Shaping a minibinder to the helical surface of a transcriptional antiterminator

A surface that mixes hydrocarbon with charge poses a chemical problem: a binder has to cover the greasy parts without stranding the polar groups between them. The target here, a transcriptional antiterminator from Oscillospiraceae or possibly one domain of it, offered such a surface. All structures were models, and all effects on binding were predicted from them rather than measured.

The target sequence: MYGMDIRNRLDLLKKSGTISQESYDDVLKVAAYFREKNGITLTEENASAFVTHLAMALERVRKGEKVVPLDRGVYEAATREPTFAQASSCCRDIRRILPQIPEAESEYICTHVGVLLARIKEGGKQ

The starting binder, 83 residues long: MESAKEEIEKELQQILFQMDLFEAIAFFAERQGDPKLLRIAVRILRKLEELINRTDDVPDDIRNAFKKLKESLDELRRRHRRR

Folding the sequences together gives this model.
């Protein structure tokens, strides 16, 4: 939210017991992907919701827990955003990096990536 | 005592999950102007308020973030009523 590094966010989630070190490290792999392949540095301002959701999704997978399916109207709204094609591509790449992520989680992830890409486009280039 | 801590942690995780979802929905509602999305955002904010009110020891940062989300929704609703 205030331009903090995503590591600060991940540190807080780990200290609170919300995520494990394994999930912490997996989110860092995804952050590296965005930096290296997309030229995007994830920050608190542009990606806090995405980072938090991804970290918690990985913990759900580790615990064998399921997520409530995303509301169809919300996902349809995500598909109407100009960033959806790029977000879908990023989501496919994220699932290659983290193949344990199930389809139900991928819709949430793609939605949040679409928002982060839209926020970056509105706020200018990195 | 351990189970009380676990309940608080579970409730905080649900609060964070709902806050993140609210931000995405509000973002789409503002950009697309779809009243259905606005109704969903209102429902999620109401759920957030309930969760925050029943959860002991909610961090001040989360309470402040909720206030900002509520203010942003109120502004969005005012804009839609002008149509």
């Amino acid at each position: 939210m205030y331009g903090m590094d995503i590591r600060n966010r991940l540190d807080l989630l780990k200290k609170s017991g919300t995520i494990s070190q394994e999930s912490y490290d997996d989110v860092l792999k995804v952050a590296a992907y965005f930096r290296e392949k997309n030229g995007i540095t994830l920050t608190e301002e542009n990606a806090s919701a995405f980072v938090t959701h991804l970290a918690m999704a990985l913990e759900r997978v580790r615990k064998g827990e399921k997520v409530v399916p995303l509301d169809r109207g919300v996902y349809e709204a995500a598909t109407r955003e100009p960033t959806f094609a790029q977000a879908s591509s990023c989501c496919r790449d994220i699932r290659r990096i983290l193949p344990q992520i199930p389809e139900a989680e991928s819709e949430y992830i793609c939605t949040h990536v679409g928002v982060l890409l839209a926020r970056i486009k509105e706020g200018g280039k990195q | 005592m351990e189970s009380a801590k676990e309940e608080i942690e579970k409730e905080l995780q649900q609060i964070l999950f709902q806050m993140d979802l609210f931000e995405a929905i509000a973002f789409f509602a503002e950009r697309q102007g779809d009243p259905k999305l606005l109704r969903i955002a209102v429902r999620i904010l109401r759920k957030l308020e309930e969760l925050i009110n029943r959860t002991d020891d909610v961090p001040d940062d989360i309470r402040n973030a909720f206030k900002k989300l509520k203010e942003s929704l109120d502004e969005l609703r005012r804009r839609h009523r002008r149509r």

The binder's first helix made most of the contacts, helped by the following loop and second helix. Each step was built on the best design so far, the working design, and compared with it.

Upon Leu16Tyr/Asp20Glu, both in the first helix, the complex was predicted to form more readily. Leu16 had rested on the target's Met56, and the larger tyrosine also reached its Leu13 and Thr52. Glu20 kept the aspartate's contacts with target Ala49 and Thr52 and extended to His53, hydrogen bonding to its backbone. Either substitution could have been responsible, and both entered the working design.

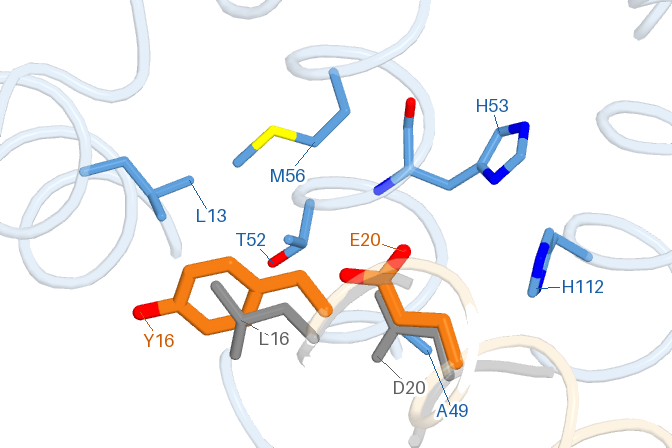
Leu16Tyr/Asp20Glu near target Leu13, Ala49, Thr52, His53 and Met56, with old side chains gray, new ones orange and target residues blue. Dashes in these pictures mark polar contacts in a single prediction; the text counts only contacts that most of the models share.

Glu23Arg/Asp34Tyr appeared to have no effect on predicted binding. Glu23 had only grazed the target's Ala49 and Arg119, and arginine found no stable partner. In the loop, Tyr34 lay against target Arg80 in place of the aspartate's salt bridge. The working design stayed as it was.

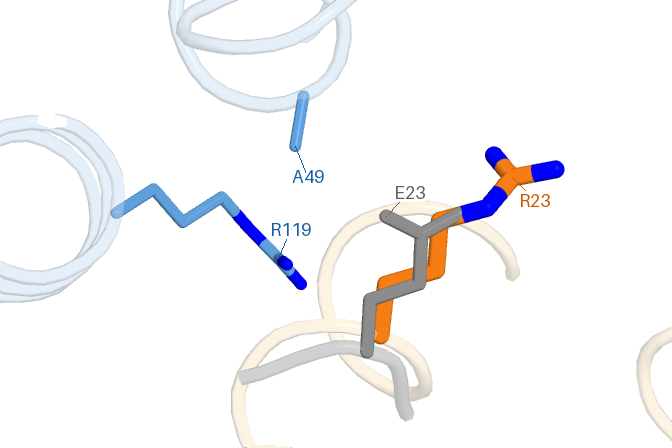
Glu23Arg beside target Ala49 and Arg119.

Next came Phe27Gln, and predicted affinity worsened. The ring, on the first helix, had covered the target's Val115, Ala118 and Arg119, whereas glutamine offered only a hydrogen bond to Arg119. That bond probably could not repay the lost nonpolar burial, and Phe27 stayed.

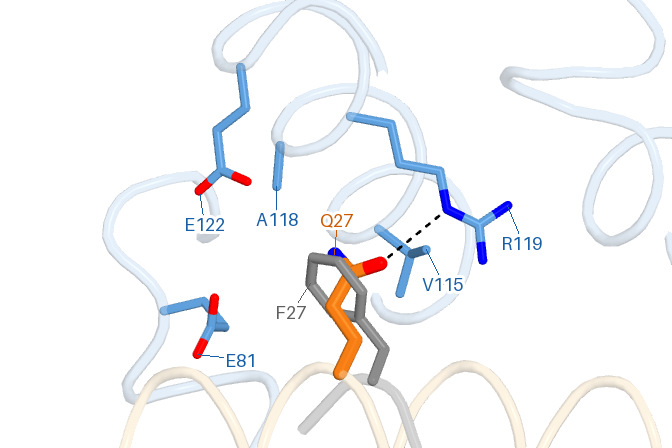
Phe27Gln with target Val115, Ala118 and Arg119.

Upon Glu20Tyr/Phe27Asn, the modelled complex formed less readily. Tyr20 held the target's Ala49 and Thr52 but let go of His53, while Asn27 made no lasting contact. Losing the phenylalanine was a plausible cause, given the previous step, though the tyrosine may have contributed. Neither was kept.

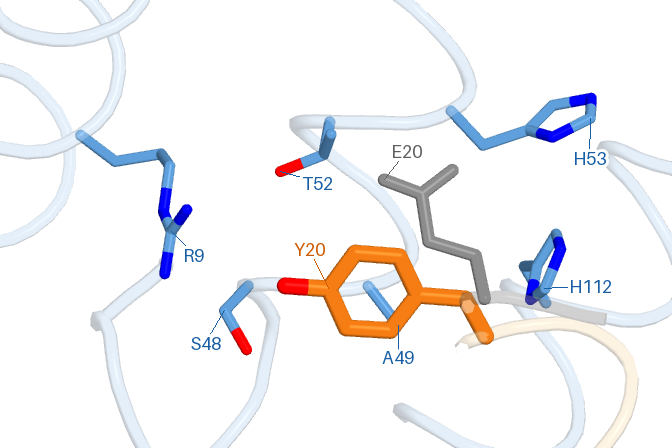
Glu20Tyr near target Ala49, Thr52 and His53.

Phe27Leu/Arg31Asn appeared to impair predicted binding. Leucine, though hydrophobic, reached only Val115 of the ring's former target partners. A helical turn along, Arg31 had formed salt bridges with target Glu81 and Glu122, and asparagine managed just a hydrogen bond to Glu81. The two losses could not be separated, and the pair was dropped.

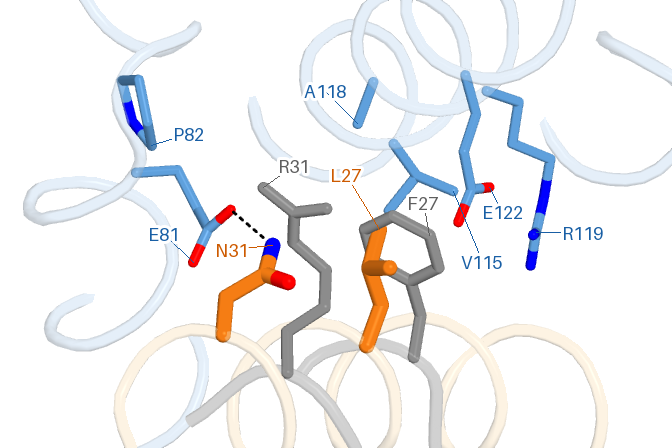
Phe27Leu/Arg31Asn facing target Glu81, Val115, Ala118, Arg119 and Glu122.

With Ile25Leu/Asp34Tyr, computed affinity was maintained. Leucine sat on the target's Val74 as its isomer had, and Tyr34 again traded a salt bridge for packing against target Arg80. Both positions seemed tolerant, but nothing was carried forward.

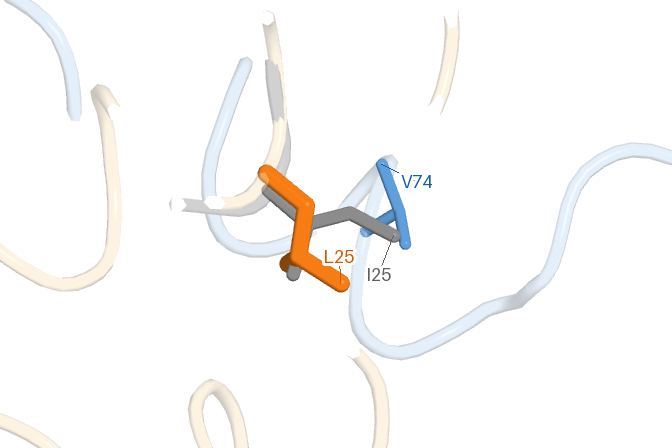
Ile25Leu against target Val74.

Upon Glu20Arg/Phe28His, the complex was predicted to form far less readily. Phe28, on the first helix, had nestled among the target's Ala77, Ala78, Glu81, Thr111 and Val115. The smaller, polar histidine hydrogen bonded to Glu81 but abandoned Ala78, Thr111 and Val115, and Arg20 lost target His53. A poorly filled pocket was a likely contributor, and both substitutions were discarded.

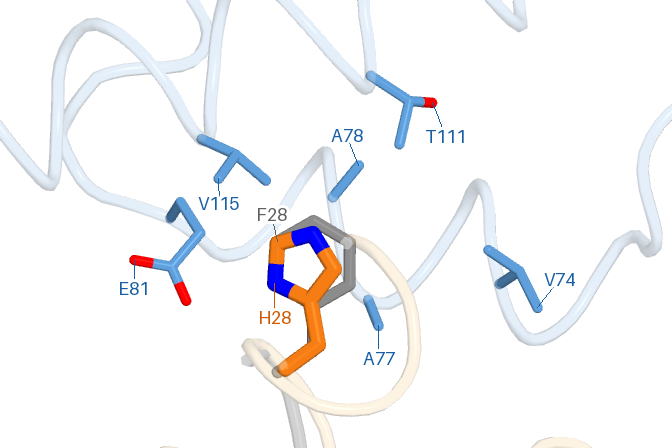
Phe28His among target Ala77, Ala78, Glu81, Thr111 and Val115.

Ala24Tyr/Phe28Ile appeared to impair predicted binding severely. Ala24, also on the first helix, had scarcely met the target's Thr111, His112 and Val115, and tyrosine pressed onto its Val74, Thr111 and Val115. Meanwhile Ile28 retained only target Glu81, and the binder's Phe27 lost target Arg119. A ring at 24 apparently could not stand in for one at 28, and the pair was left behind.

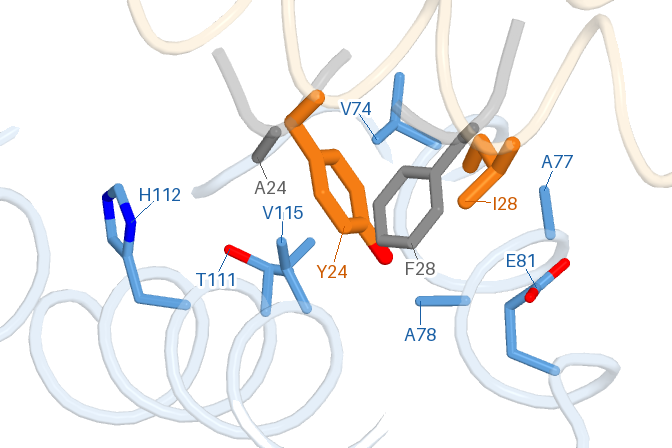
Ala24Tyr/Phe28Ile with target Val74, Ala77, Ala78, Glu81, Thr111 and Val115.

The following step was Glu20Ile, and predicted affinity held level. Isoleucine packed against the target's Ala49, Thr52, His53 and His112 without the hydrogen bond to the His53 backbone. Nonpolar contact seemed to serve as well as that bond, though Glu20 remained in the working design.

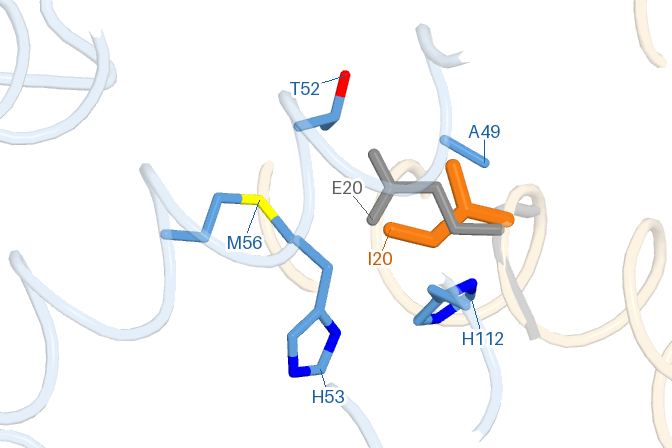
Glu20Ile near target Ala49, Thr52, His53 and His112.

Upon Ala24Gln, the modelled complex formed less readily. Glutamine touched the target's Thr111 and hydrogen bonded to its His112, both beyond alanine's firm reach. However, the binder's Tyr16 lost target Met56, and Glu20 lost its bond to the His53 backbone. The longer polar side chain may have nudged the helix out of place, and Ala24 stayed.

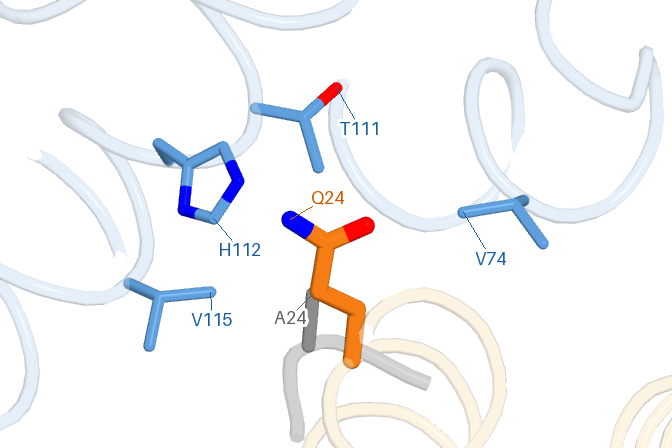
Ala24Gln beside target Thr111 and His112.

Gln13Tyr/Ala24Tyr appeared to weaken predicted binding greatly. On the first helix, position 13 exchanged a hydrogen bond to the target's Thr18 backbone for one to its Arg60. Tyr24 lodged against target Val74, Thr111 and His112, while the binder's Phe17 and Glu20 shed contacts. Crowding at 24 would fit both steps that put tyrosine there, although neither isolated it. The pair was rejected.

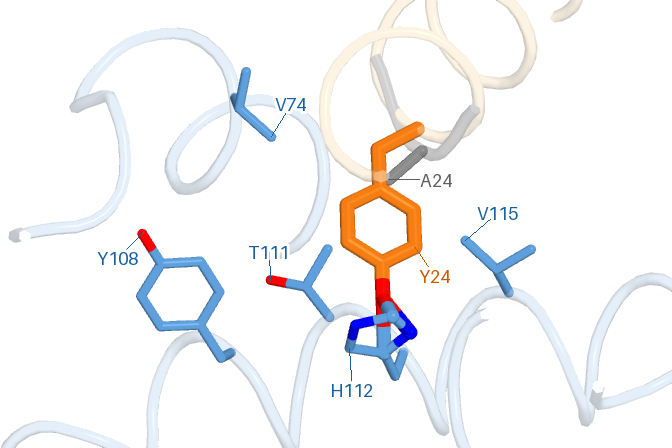
Ala24Tyr with target Val74, Thr111 and His112.

With Ile25Val/Leu37Trp, computed affinity worsened. Valine still met the target's Val74. On the second helix, Leu37 had touched target Ala77, and tryptophan spread onto Gly73 and Val74 too, but the binder's Asp34 lost its salt bridge. Other steps shed that bridge harmlessly, so the contacts did not explain the decline. Neither substitution was retained.

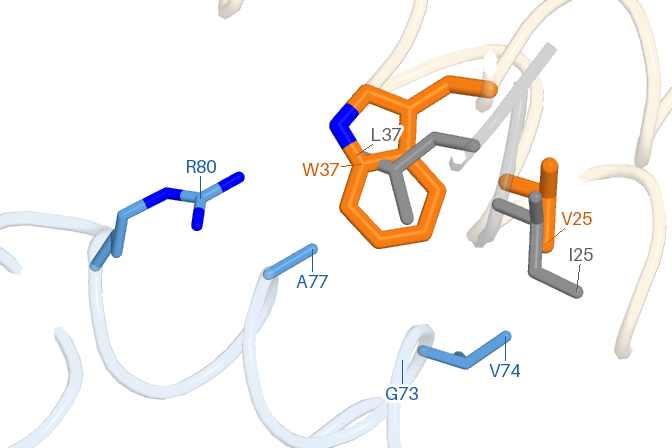
Ile25Val/Leu37Trp against target Gly73, Val74 and Ala77.

Upon Arg31Asn/Gln32Arg, the complex was predicted to form about as readily. Asn31 gave up the salt bridges to the target's Glu81 and Glu122. Arg32 lost glutamine's hydrogen bonds to target Ala77, Arg80 and Glu81, and brought its positive charge close to Arg80. New packing elsewhere, including the binder's Phe28 on target Val74, may have compensated, but the contacts gave no clear account. The working design was unchanged.

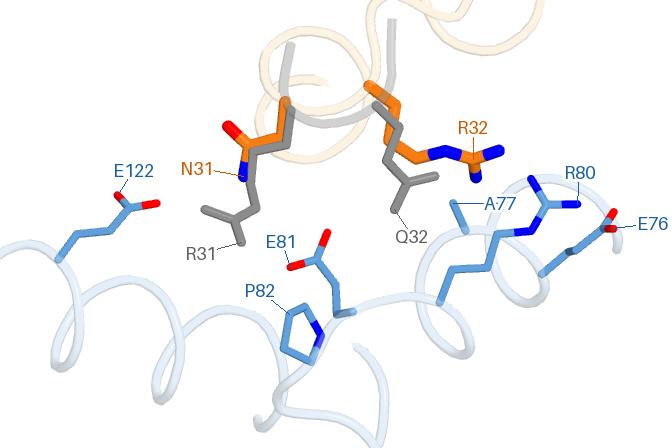
Arg31Asn/Gln32Arg near target Ala77, Arg80, Glu81 and Glu122.

Phe17Ala appeared to leave predicted binding unaffected. This first-helix ring had lain against the target's His53, Val67 and Tyr108, and alanine kept none of those contacts. A side chain could evidently look well placed yet contribute little overall. With no gain, Phe17 stayed.

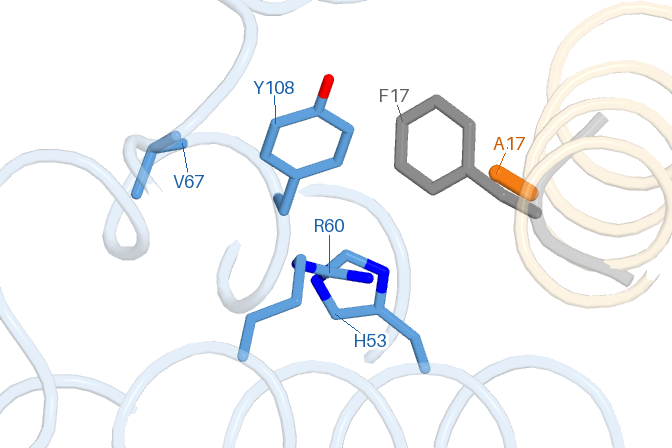
Phe17Ala with target His53, Val67 and Tyr108.

Then came Glu23Asp, and predicted affinity improved. Where glutamate had only brushed the target, aspartate settled against its Ala49 and formed a salt bridge with its Arg119. The charge was the same, so the shorter, less flexible side chain probably positioned the carboxylate better. Asp23 joined the working design.

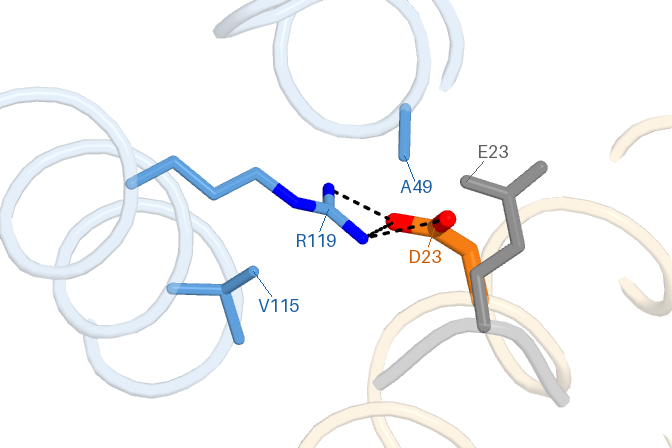
Glu23Asp between target Ala49 and Arg119.

Upon Lys10Met/Ala24Ile, the modelled complex formed as readily as before. Position 10, early in the first helix, had no stable target contact with either residue. Ile24 packed against the target's Thr111, His112 and Val115, suggesting room for a compact hydrophobic group but no clear reward for filling it. Neither was adopted.

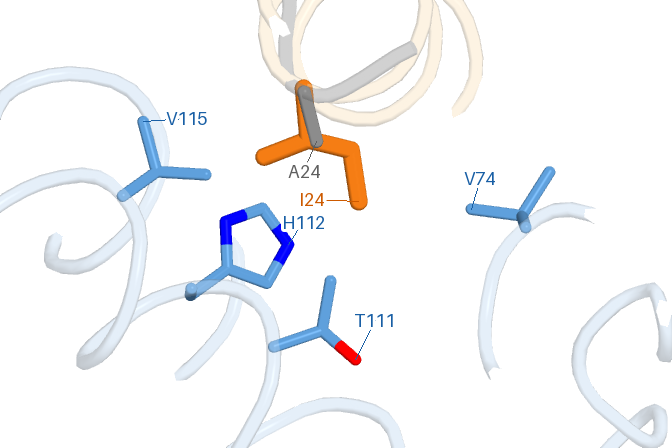
Ala24Ile against target Thr111, His112 and Val115.

Arg31Tyr appeared to impair predicted binding. Tyrosine leaned on the target's Glu122 but lost Glu81 and the salt bridges to both. Since asparagine had been tolerated here alongside Gln32Arg, lost charge may not have been the whole reason, and a rigid ring perhaps fitted this acidic spot poorly. Arg31 stayed.

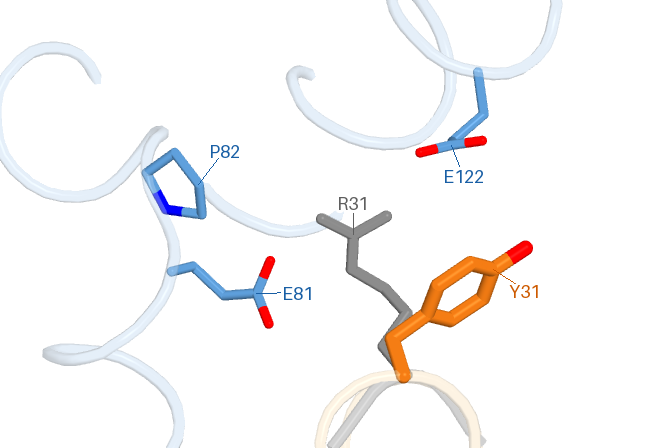
Arg31Tyr near target Glu81 and Glu122.

With Glu20Ala, computed affinity improved. In the working design, glutamate had touched the target's Ala49 and hydrogen bonded to its His53. Alanine lost the bond but fitted against Ala49, Thr52 and His53. It may have spared the cost of burying a charge, and since uncharged isoleucine had brought no gain, small size or helix propensity probably mattered too. Ala20 was kept.

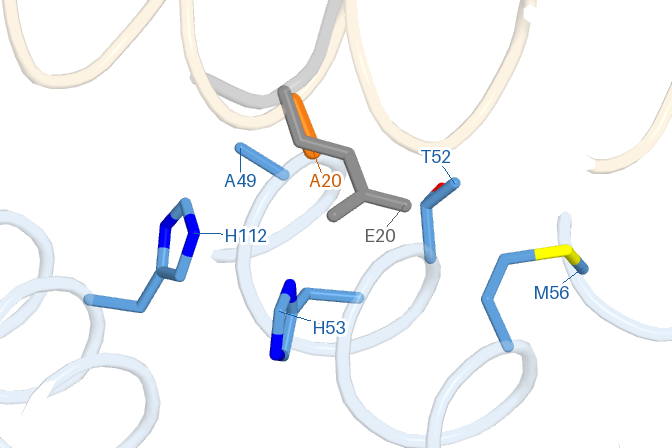
Glu20Ala with target Ala49, Thr52 and His53.

That made Leu16Tyr/Asp20Ala/Glu23Asp the best design overall, with a confidently modelled interface and far better predicted binding than the start.

The final sequence: MESAKEEIEKELQQIYFQMALFDAIAFFAERQGDPKLLRIAVRILRKLEELINRTDDVPDDIRNAFKKLKESLDELRRRHRRR

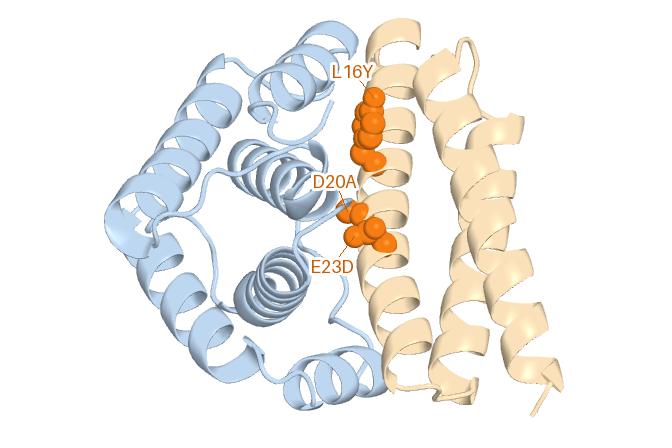
The whole final complex, with the target pale blue, the binder pale orange and side chains that differ from the start as orange spheres.

Taken together, the predictions favored a helix anchored by phenylalanines at binder positions 27 and 28, the first over the target's Val115, Ala118 and Arg119, the second among its Ala77, Ala78, Thr111 and Val115. Every design that replaced either fared worse, though only Phe27 was changed alone. The predictions also favored alanine at 20 against target Ala49, Thr52 and His53, aspartate at 23 to meet target Arg119, and arginine over tyrosine at 31 beside target Glu81 and Glu122. Tyrosine at 16, over target Leu13 and Met56, belonged to an improving pair but was never tested separately.

Binder positions 17 and 34 looked more forgiving. The things to avoid, on these predictions, were smaller or polar replacements for the two anchoring rings, and glutamine or probably tyrosine at 24, where alanine sufficed. Added contacts alone were no guarantee of better predicted binding.